The target was the probable chemoreceptor glutamine deamidase CheD 1 from Ruegeria sp.

Target sequence: MSNVFQNTSTVTVLQGDYKVTTDPKVVFSTVLGSCIAACIYDEQVGVGGMNHFLLASSAGSGGVSARYGVHAMELLINGIMKKGALRSNLKAKVFGGAKMSANLSDIGANNADFVQRFLRDEGIPVISSSVGGTSARRVRFHACSGAAQQTHVADDRRLGEEERAAVARTQAAPARKPAAADNVTLF

Starting minibinder sequence: MKEEIYRLIMEAVKIDVSLQRRFERGEISEEVYKKAMKEVRKAEREIFRLADEMEEMLEWEYVR

Computed backbone of the complex, before any changes:
Amino acid sequence: MSNVFQNTSTVTVLQGDYKVTTDPKVVFSTVLGSCIAACIYDEQVGVGGMNHFLLASSAGSGGVSARYGVHAMELLINGIMKKGALRSNLKAKVFGGAKMSANLSDIGANNADFVQRFLRDEGIPVISSSVGGTSARRVRFHACSGAAQQTHVADDRRLGEEERAAVARTQAAPARKPAAADNVTLF
Amino acid sequence: MKEEIYRLIMEAVKIDVSLQRRFERGEISEEVYKKAMKEVRKAEREIFRLADEMEEMLEWEYVR
């Protein structure tokens, strides 16, 4: 059993930020709704980092949001490389991209797609991902080893179940159960 | 109590994203954006610290 999360210091990574470390006592932590976190690391050297960002619109347009996403990813990768990582050792794990409201465009899916395409184009393998769904995630990442943990947070199962129940009551026939679309007020 | 702390985090993140979008659309100045965002992020860090104090009650899933 891995003990890399024992006796560690938690460092929070907020939206719009990135952090990089070579300190094996550091664990990066963040909370993700429709935002995305890329966790990139070189376990051979013992260096890695995490970012947290949101693209406000489709990255496929090539507009301001796409350039913002590219910049966020470049800052993270460059930061890791400056700490001595070898490009050929880099691996990634990607988290977030939840659909936080049933009646909004799926910004979360767009974020996840952008990051995965960016990493593929850069030749950095995404070895694990936990993207999509309808619940926010709390993520912890031990950057020096690449170990990651998540849990679902702000999971308003009660609110989501209430919403599904309300939709069912307004439909005359047995309706397909609504997706676990709760949090219509979240991004 | 745990649910309320994470609900507060999600509310703070929504404000964070909203400020970013308004700044990108030119609806607020860089000065207003930086000042407001500084306060929002201060609040996010404090709420995260509270969540960390309750961390023992979380069930973590390893993502391999």
């Amino acid at each position: 059993m891995s003990n890399v999360f024992q006796n560690t210091s938690t460092v929070t990574v907020l939206q719009g930020d990135y952090k990089v470390t070579t300190d094996p006592k550091v664990v990066f932590s963040t909370v993700l709704g429709s935002c995305i976190a890329a966790c990139i690391y070189d376990e051979q050297v013992g260096v890695g980092g995490m970012n947290h960002f949101l693209l406000a619109s489709s990255a496929g347009s090539g507009g301001v949001s796409a350039r913002y996403g590219v910049h966020a990813m470049e800052l993270l990768i460059n930061g890791i490389m400056k700490k001595g990582a070898l490009r050929s050792n880099l691996k990634a794990k990607v988290f977030g991209g939840a659909k936080m409201s049933a009646n909004l465009s799926d910004i979360g899916a767009n974020n996840a797609d952008f990051v995965q395409r960016f990493l593929r184009d850069e030749g950095i393998p995404v070895i694990s991902s936990s993207v999509g769904g309808t619940s926010a995630r709390r993520v912890r990442f031990h950057a020096c080893s690449g170990a990651a943990q998540q849990t679902h947070v702000a999971d308003d199962r009660r609110l989501g179940e209430e919403e599904r129940a309300a939709v069912a009551r307004t439909q005359a026939a047995p309706a397909r159960k609504p997706a676990a679309a709760d949090n219509v007020t979240l991004f | 109590m745990k649910e309320e702390i994470y609900r507060l985090i999600m509310e703070a993140v929504k404000i964070d994203v909203s400020l970013q979008r308004r700044f990108e659309r030119g609806e607020i100045s860089e000065e207003v954006y930086k000042k407001a965002m500084k306060e929002v992020r201060k609040a996010e860090r404090e709420i995260f610290r509270l969540a960390d104090e309750m961390e023992e009650m979380l069930e973590w899933e390893y993502v391999r």

All structures and outcomes below were computational predictions, and none was measured in the laboratory.

## Variant 1

Asp16Thr + Arg21Tyr + Asp52Glu + Glu61Leu altered both helices and the C-terminal tail of the starting binder, which had no reliable placement on the target. The predicted effect on binding was neutral. The variant docked no more convincingly, and the starting design remained the reference.

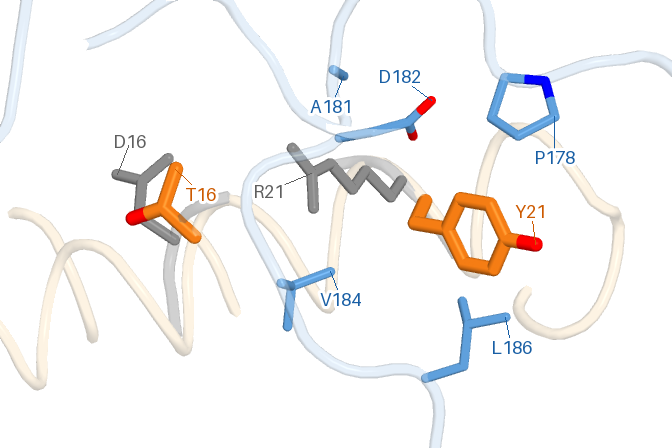
Arg21Tyr and Asp16Thr, with the old binder overlaid on the new pose, showing old side chains in gray, new ones in orange and target Pro178, Asp182 and Leu186 in blue. Only one of the repeated predictions is pictured each time, with dashes for its possible hydrogen bonds; some don't hold up in repeat predictions, and the text doesn't count them.

## Variant 2

Lys14Glu + Val63Ile reversed a charge in helix 1 and enlarged a tail residue, neither with assignable contacts. Carrying both, the binder was predicted to bind better and became the reference. Glu14 hydrogen-bonded to target Ser101 and lay against Asn103 and Leu104. Ile63 packed against target Phe95, Ala148 and Gln150, its backbone bonding to Lys93 and Ala148. Either substitution could have helped anchor the pose.

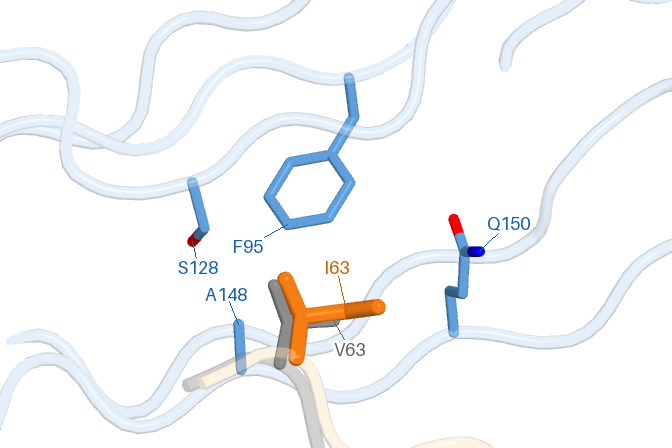
Val63Ile beside target Phe95, Ser128, Ala148 and Gln150.

## Variant 3

The binder was changed by Lys2Asn + Arg49Trp. Lys2 had grazed target Asp156, and Arg49 had rested on target Leu14. No net change in predicted binding followed, and the reference was kept. Asn2 had no stable partner, while Trp49 met target Thr12. New contacts with target Val153 and Ala154 may have offset losses at Ser101 and Asn103.

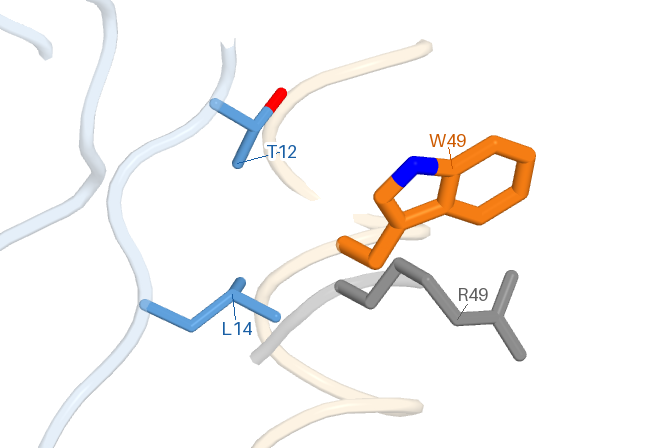
Arg49Trp beside target Thr12 and Leu14.

## Variant 4

Tyr6Phe + Asp16Ser modified helix 1, where Tyr6 had contacted target Val31, Ala136 and Val153, and Asp16 had engaged target Gln15 and Leu54. Predicted binding improved greatly, making this the reference.

In a shifted pose, Phe6 sat among target Met100, Ser135 and Val153 to Asp155, and Ser16 retained a hydrogen bond to target Gln15. Binder Ile9 gained packing against target Val31 and Met100. Removing a hydroxyl and a charge plausibly made this face easier to bury, although the two contributions were not separated.

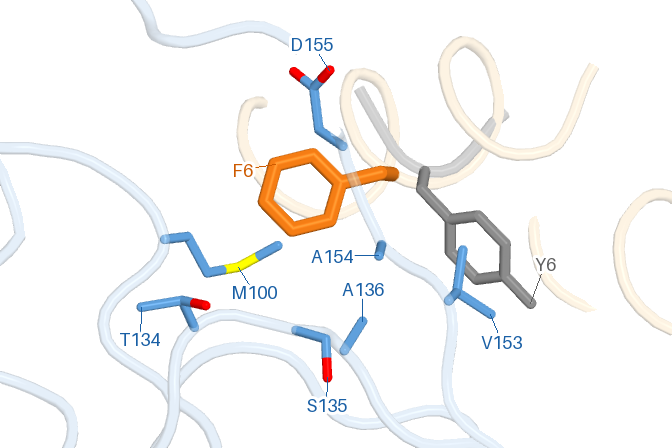
Tyr6Phe near target Met100, Ser135 and Val153, with the old binder overlaid on the new pose.

## Variant 5

Glu3Gln + Glu44Gln neutralized Glu3, which lay near the like-charged target Asp155, and Glu44 in helix 2, which bonded to the side chain and backbone of target Gln15. The predicted effect on binding was negative, and neither was retained. The pose moved, Gln3 reached target Asp156 and Leu159, and Gln44 lost the backbone bond. That loss or the repositioning may have outweighed any relief of repulsion.

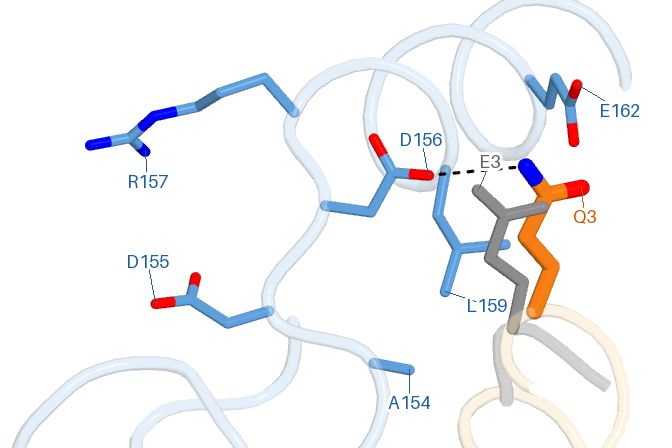
Glu3Gln near target Asp155, Asp156 and Leu159.

## Variant 6

Trp60Phe + Arg64His altered the tail. Trp60 had covered target Arg138, Arg140 and Gln149 to Thr151, and the Arg64 backbone had bonded to target Ser128. With this pair, the binder was predicted to bind worse than the reference, which stood. His64 preserved the backbone bond, but Phe60 no longer reached target Arg138 or Thr151. A looser tail was a possible cause, attributable to neither substitution alone.

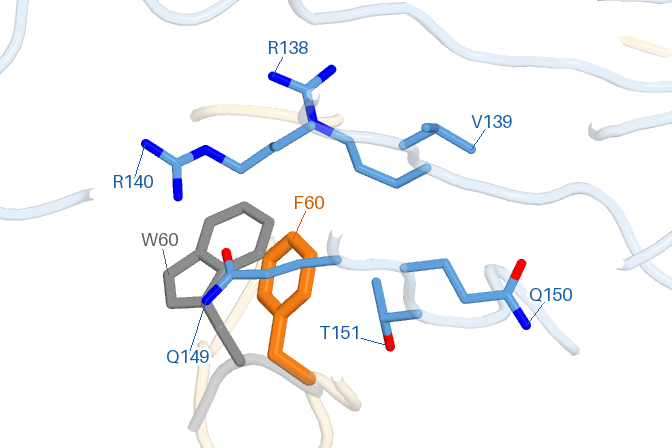
Trp60Phe beside target Arg138, Arg140, Gln149 and Thr151.

## Variant 7

The binder received Gln20Asn + Trp60Gln. Gln20 in helix 1 had hydrogen-bonded to the backbone of target Leu54 and Ala56, while Trp60 lay across the target strands. Severe impairment of predicted binding followed, and the variant was dropped. No dependable pose remained. Shortening the amide's reach while removing the ring may have loosened two separate attachments at once.

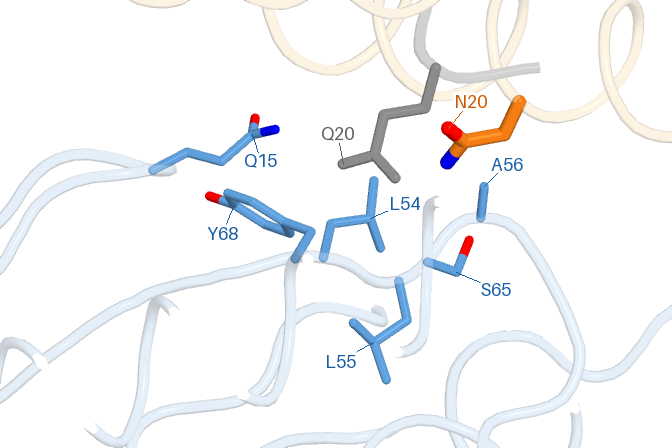
Gln20Asn near target Leu54, Ala56 and Ser65.

## Variant 8

Ile9Thr + Ile63Val trimmed Ile9, which touched target Val31, Met100 and Ala136, and Ile63, which touched target Phe95, Ala148 and Gln150. Predicted binding held steady, leaving the reference unchanged. The pose shifted, with Thr9 touching only target Met100 and Val63 keeping its backbone bonds and most of its packing. This tolerance hinted that Lys14Glu had mattered more in variant 2, although its bond to target Ser101 was lost here.

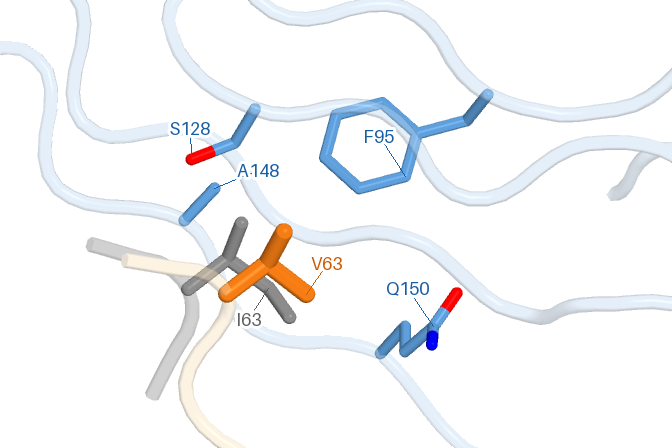
Ile63Val beside target Phe95, Ala148 and Gln150.

## Variant 9

Phe6Arg + Ser16Asp + Arg21Glu + Phe48Val affected both helices. The first three positions had contacted the target's Met100 patch, Gln15 and Ala56, respectively, and Phe48 had covered target Thr12, Leu14, Thr30, Val31 and His52. The predicted effect was strongly negative, and the set was discarded. The binder could not be placed reliably. Charge entering the partly nonpolar site of Phe6 was one of several plausible causes.

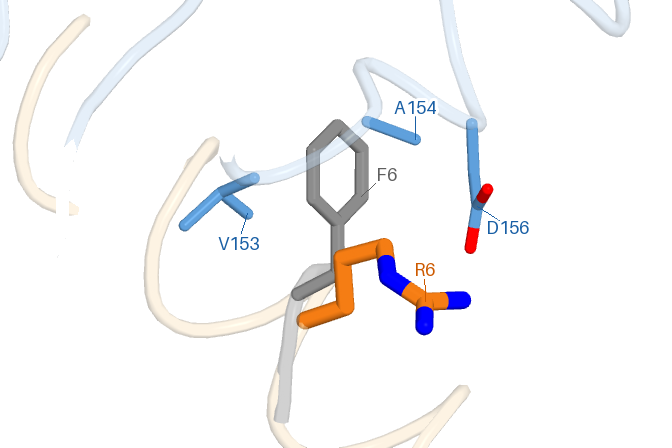
Phe6Arg near target Val153, Ala154 and Asp156, with the old binder overlaid on the new pose.

## Variant 10

Trp60Pro + Glu61Asn replaced the tail's tryptophan, which lay on the target strands, and its neighbor, which paired backbones with target Gln150. Carrying these, the binder was predicted to bind like the reference, which was retained. Neither new residue made lasting contact, but the binder shifted and its Lys2 formed a salt bridge with target Asp156. Such gains may have compensated, and a ring at position 60 was evidently not indispensable.

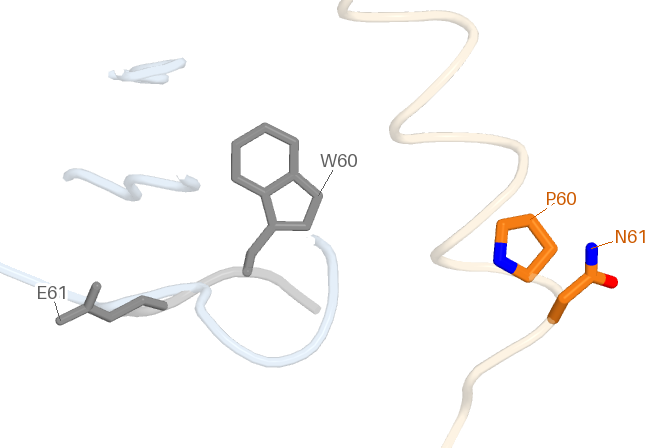
Trp60Pro and Glu61Asn, with the old binder overlaid on the new pose and no target residue near enough to draw.

## Variant 11

Helix 1 was changed by Glu3Trp + Arg22Phe. Glu3 had neighbored target Asp155, whereas Arg22 had no consistent target partner. A large loss of predicted binding followed, and both were discarded. No credible pose emerged, which the sparse original contacts did not explain.

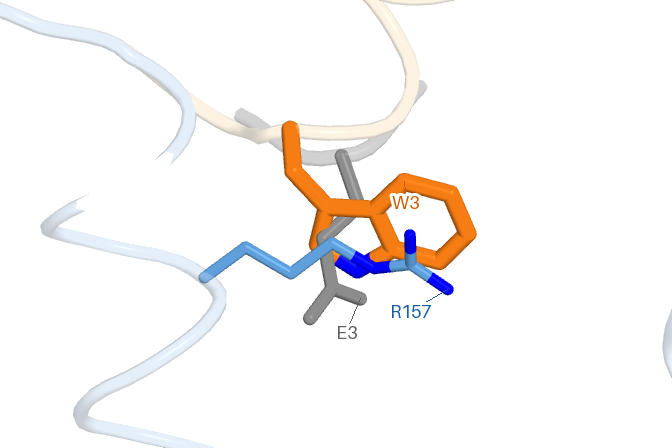
Glu3Trp near target Arg157, with the old binder overlaid on the new pose.

## Variant 12

Val13Asp + Phe48Met + Glu55Asp + Trp60Phe spanned the interface. Val13 had touched target Leu104, Phe48 the patch around target Val31, and Trp60 the target strands, while Glu55 formed a salt bridge with target Arg138. Predicted binding improved, and this variant became the reference.

Asp13 hydrogen-bonded to the backbone of target Ser34 and contacted Leu54, and binder Val17 gained packing against target Leu54 and Leu104. Met48 lay on target Thr12 and Ser29 to Val31, and Asp55 kept the salt bridge. Unlike in variant 6, Phe60 retained all the tryptophan's partners. The Asp13 bond, impossible for a valine side chain, was a plausible but unisolated source of the gain.

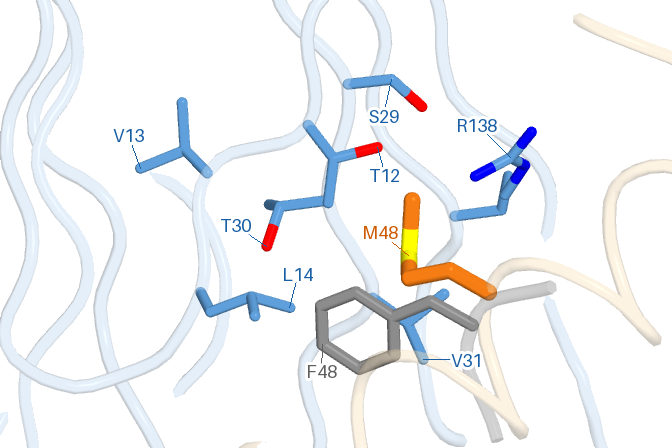
Phe48Met beside target Thr12, Ser29, Thr30 and Val31.

## Variant 13

Phe6Met + Glu14Leu + Val17Leu + Phe60Gln replaced the rings at the target's Met100 patch and strands, the glutamate bonded to target Ser101, and the valine among target Leu54, Ala56, Leu104 and Ile107. The predicted effect was strongly negative, and none was kept. Met6 still packed in the shifted pose, but Leu14 lost the hydrogen bond, Leu17 lost target Leu104, and Gln60 disengaged. Combined losses along helix 1 and the tail probably accounted for the decline.

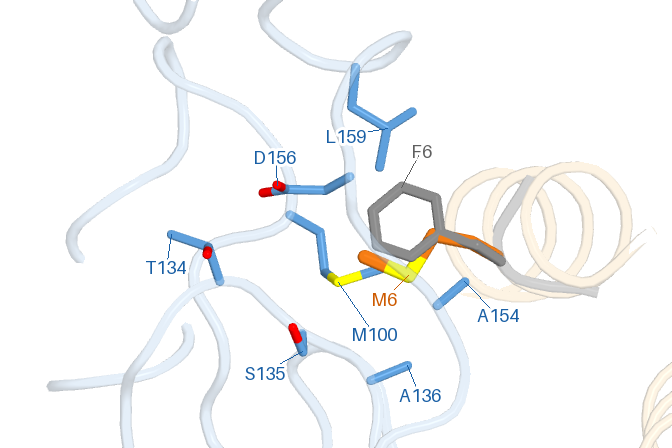
Phe6Met among target Met100, Ser135, Ala136 and Leu159.

## Variant 14

Glu3Arg + Met48Ile + Leu58Phe + Phe60Tyr changed residues that had touched, respectively, the target's Asp155, Val31 patch, Thr151 and strands around Arg140. With these, the binder was predicted to match the reference, which stayed. Arg3 met target Asp156 but neighbored positive Arg157 and Arg164. Ile48 touched only target Val31, Phe58 had no persistent partner, and Tyr60 kept most ring contacts. The lost contacts appeared dispensable or offset by gains elsewhere.

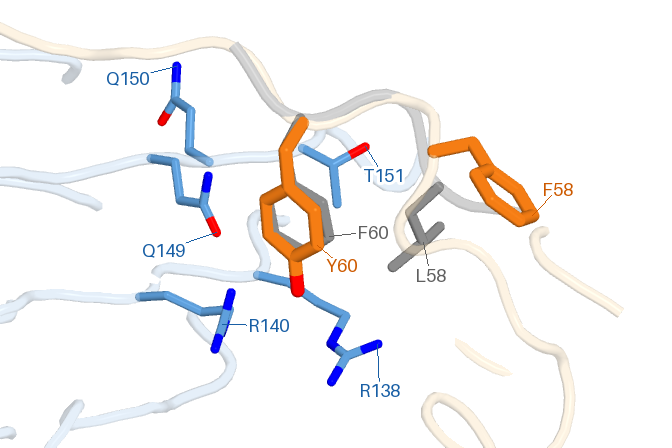
Phe60Tyr and Leu58Phe near target Arg138, Arg140 and Thr151.

## Variant 15

Helix 2 was changed by Glu44Gln + Met48Ala, at residues that had engaged target Gln15 and the Val31 patch. No net effect on binding was predicted, and the reference stood. Gln44 bonded only to the side chain of target Gln15, and Ala48 merely brushed target Val31. New bonds from helix 1 to target Asn103 and Ser65 may have compensated, or bulk at position 48 mattered little.

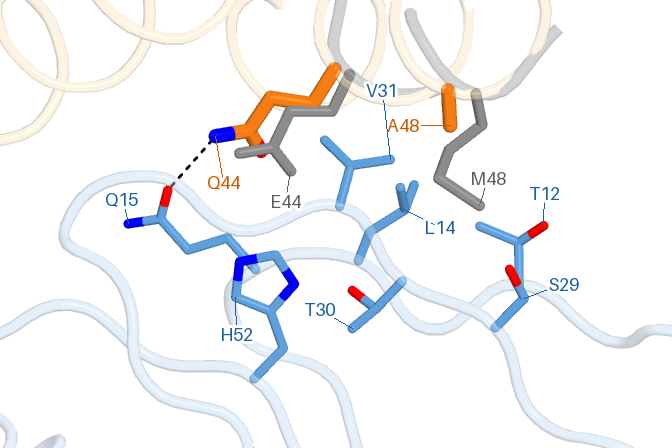
Met48Ala and Glu44Gln near target Thr12, Gln15 and Val31.

## Variant 16

Glu3Trp + Val17Met + Arg41Tyr + Asp52Trp introduced bulky residues into both helices. Glu3 had touched target Asp155, Val17 had nestled between target Leu54 and Leu104, Arg41 had skimmed target Leu14 and Gln15, and Asp52 had formed a salt bridge with target Arg138. Predicted binding deteriorated sharply, and the reference was kept. No reliable pose was obtained. Crowding or the loss of the acid could have contributed, as could Glu3Trp, shared with variant 11.

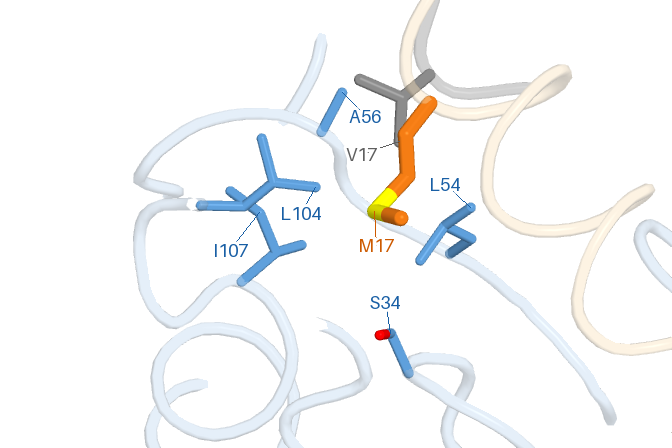
Val17Met among target Leu54, Ala56, Leu104 and Ile107.

## Overall design and target preferences

Variant 12 was best overall, with far better predicted binding than the start and a confidently modelled interface. It carried Tyr6Phe + Val13Asp + Lys14Glu + Asp16Ser + Phe48Met + Glu55Asp + Trp60Phe + Val63Ile.

Final sequence: MKEEIFRLIMEADEISVSLQRRFERGEISEEVYKKAMKEVRKAEREIMRLADEMDEMLEFEYIR

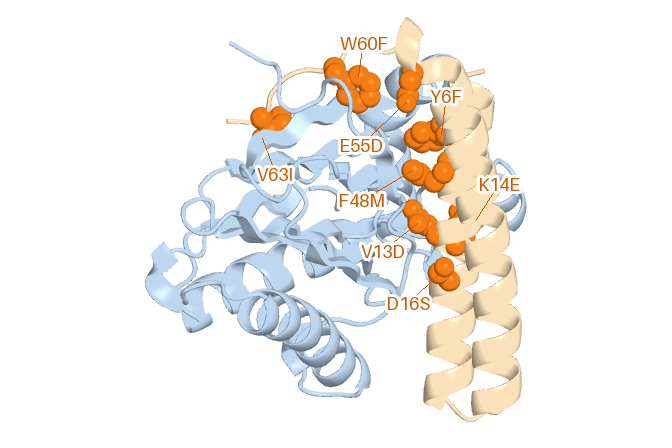
The final complex, with the target in pale blue, the binder in pale orange and side chains differing from the start as orange spheres.

Because substitutions always came in groups, individual preferences remained inferences. On helix 1, the predictions favored phenylalanine at position 6 against target Met100 and Val153, and a compact hydrophobic residue at 17 between target Leu54 and Leu104. Around these, binder Asp13, Glu14, Ser16 and Gln20 supplied hydrogen bonds to target loops. In the favored pose, acids at binder positions 52 and 55 faced target Arg138, while the tail paired its backbone with target Ala148 and Gln150 and presented a ring at 60 and a branched aliphatic residue at 63.

The predictions tolerated smaller residues at binder positions 9 and 48, and even proline at 60 when the pose adjusted. They disfavored combinations containing tryptophan at 3 or glutamine at 60, and those that replaced Phe6, enlarged Val17 or shortened Gln20.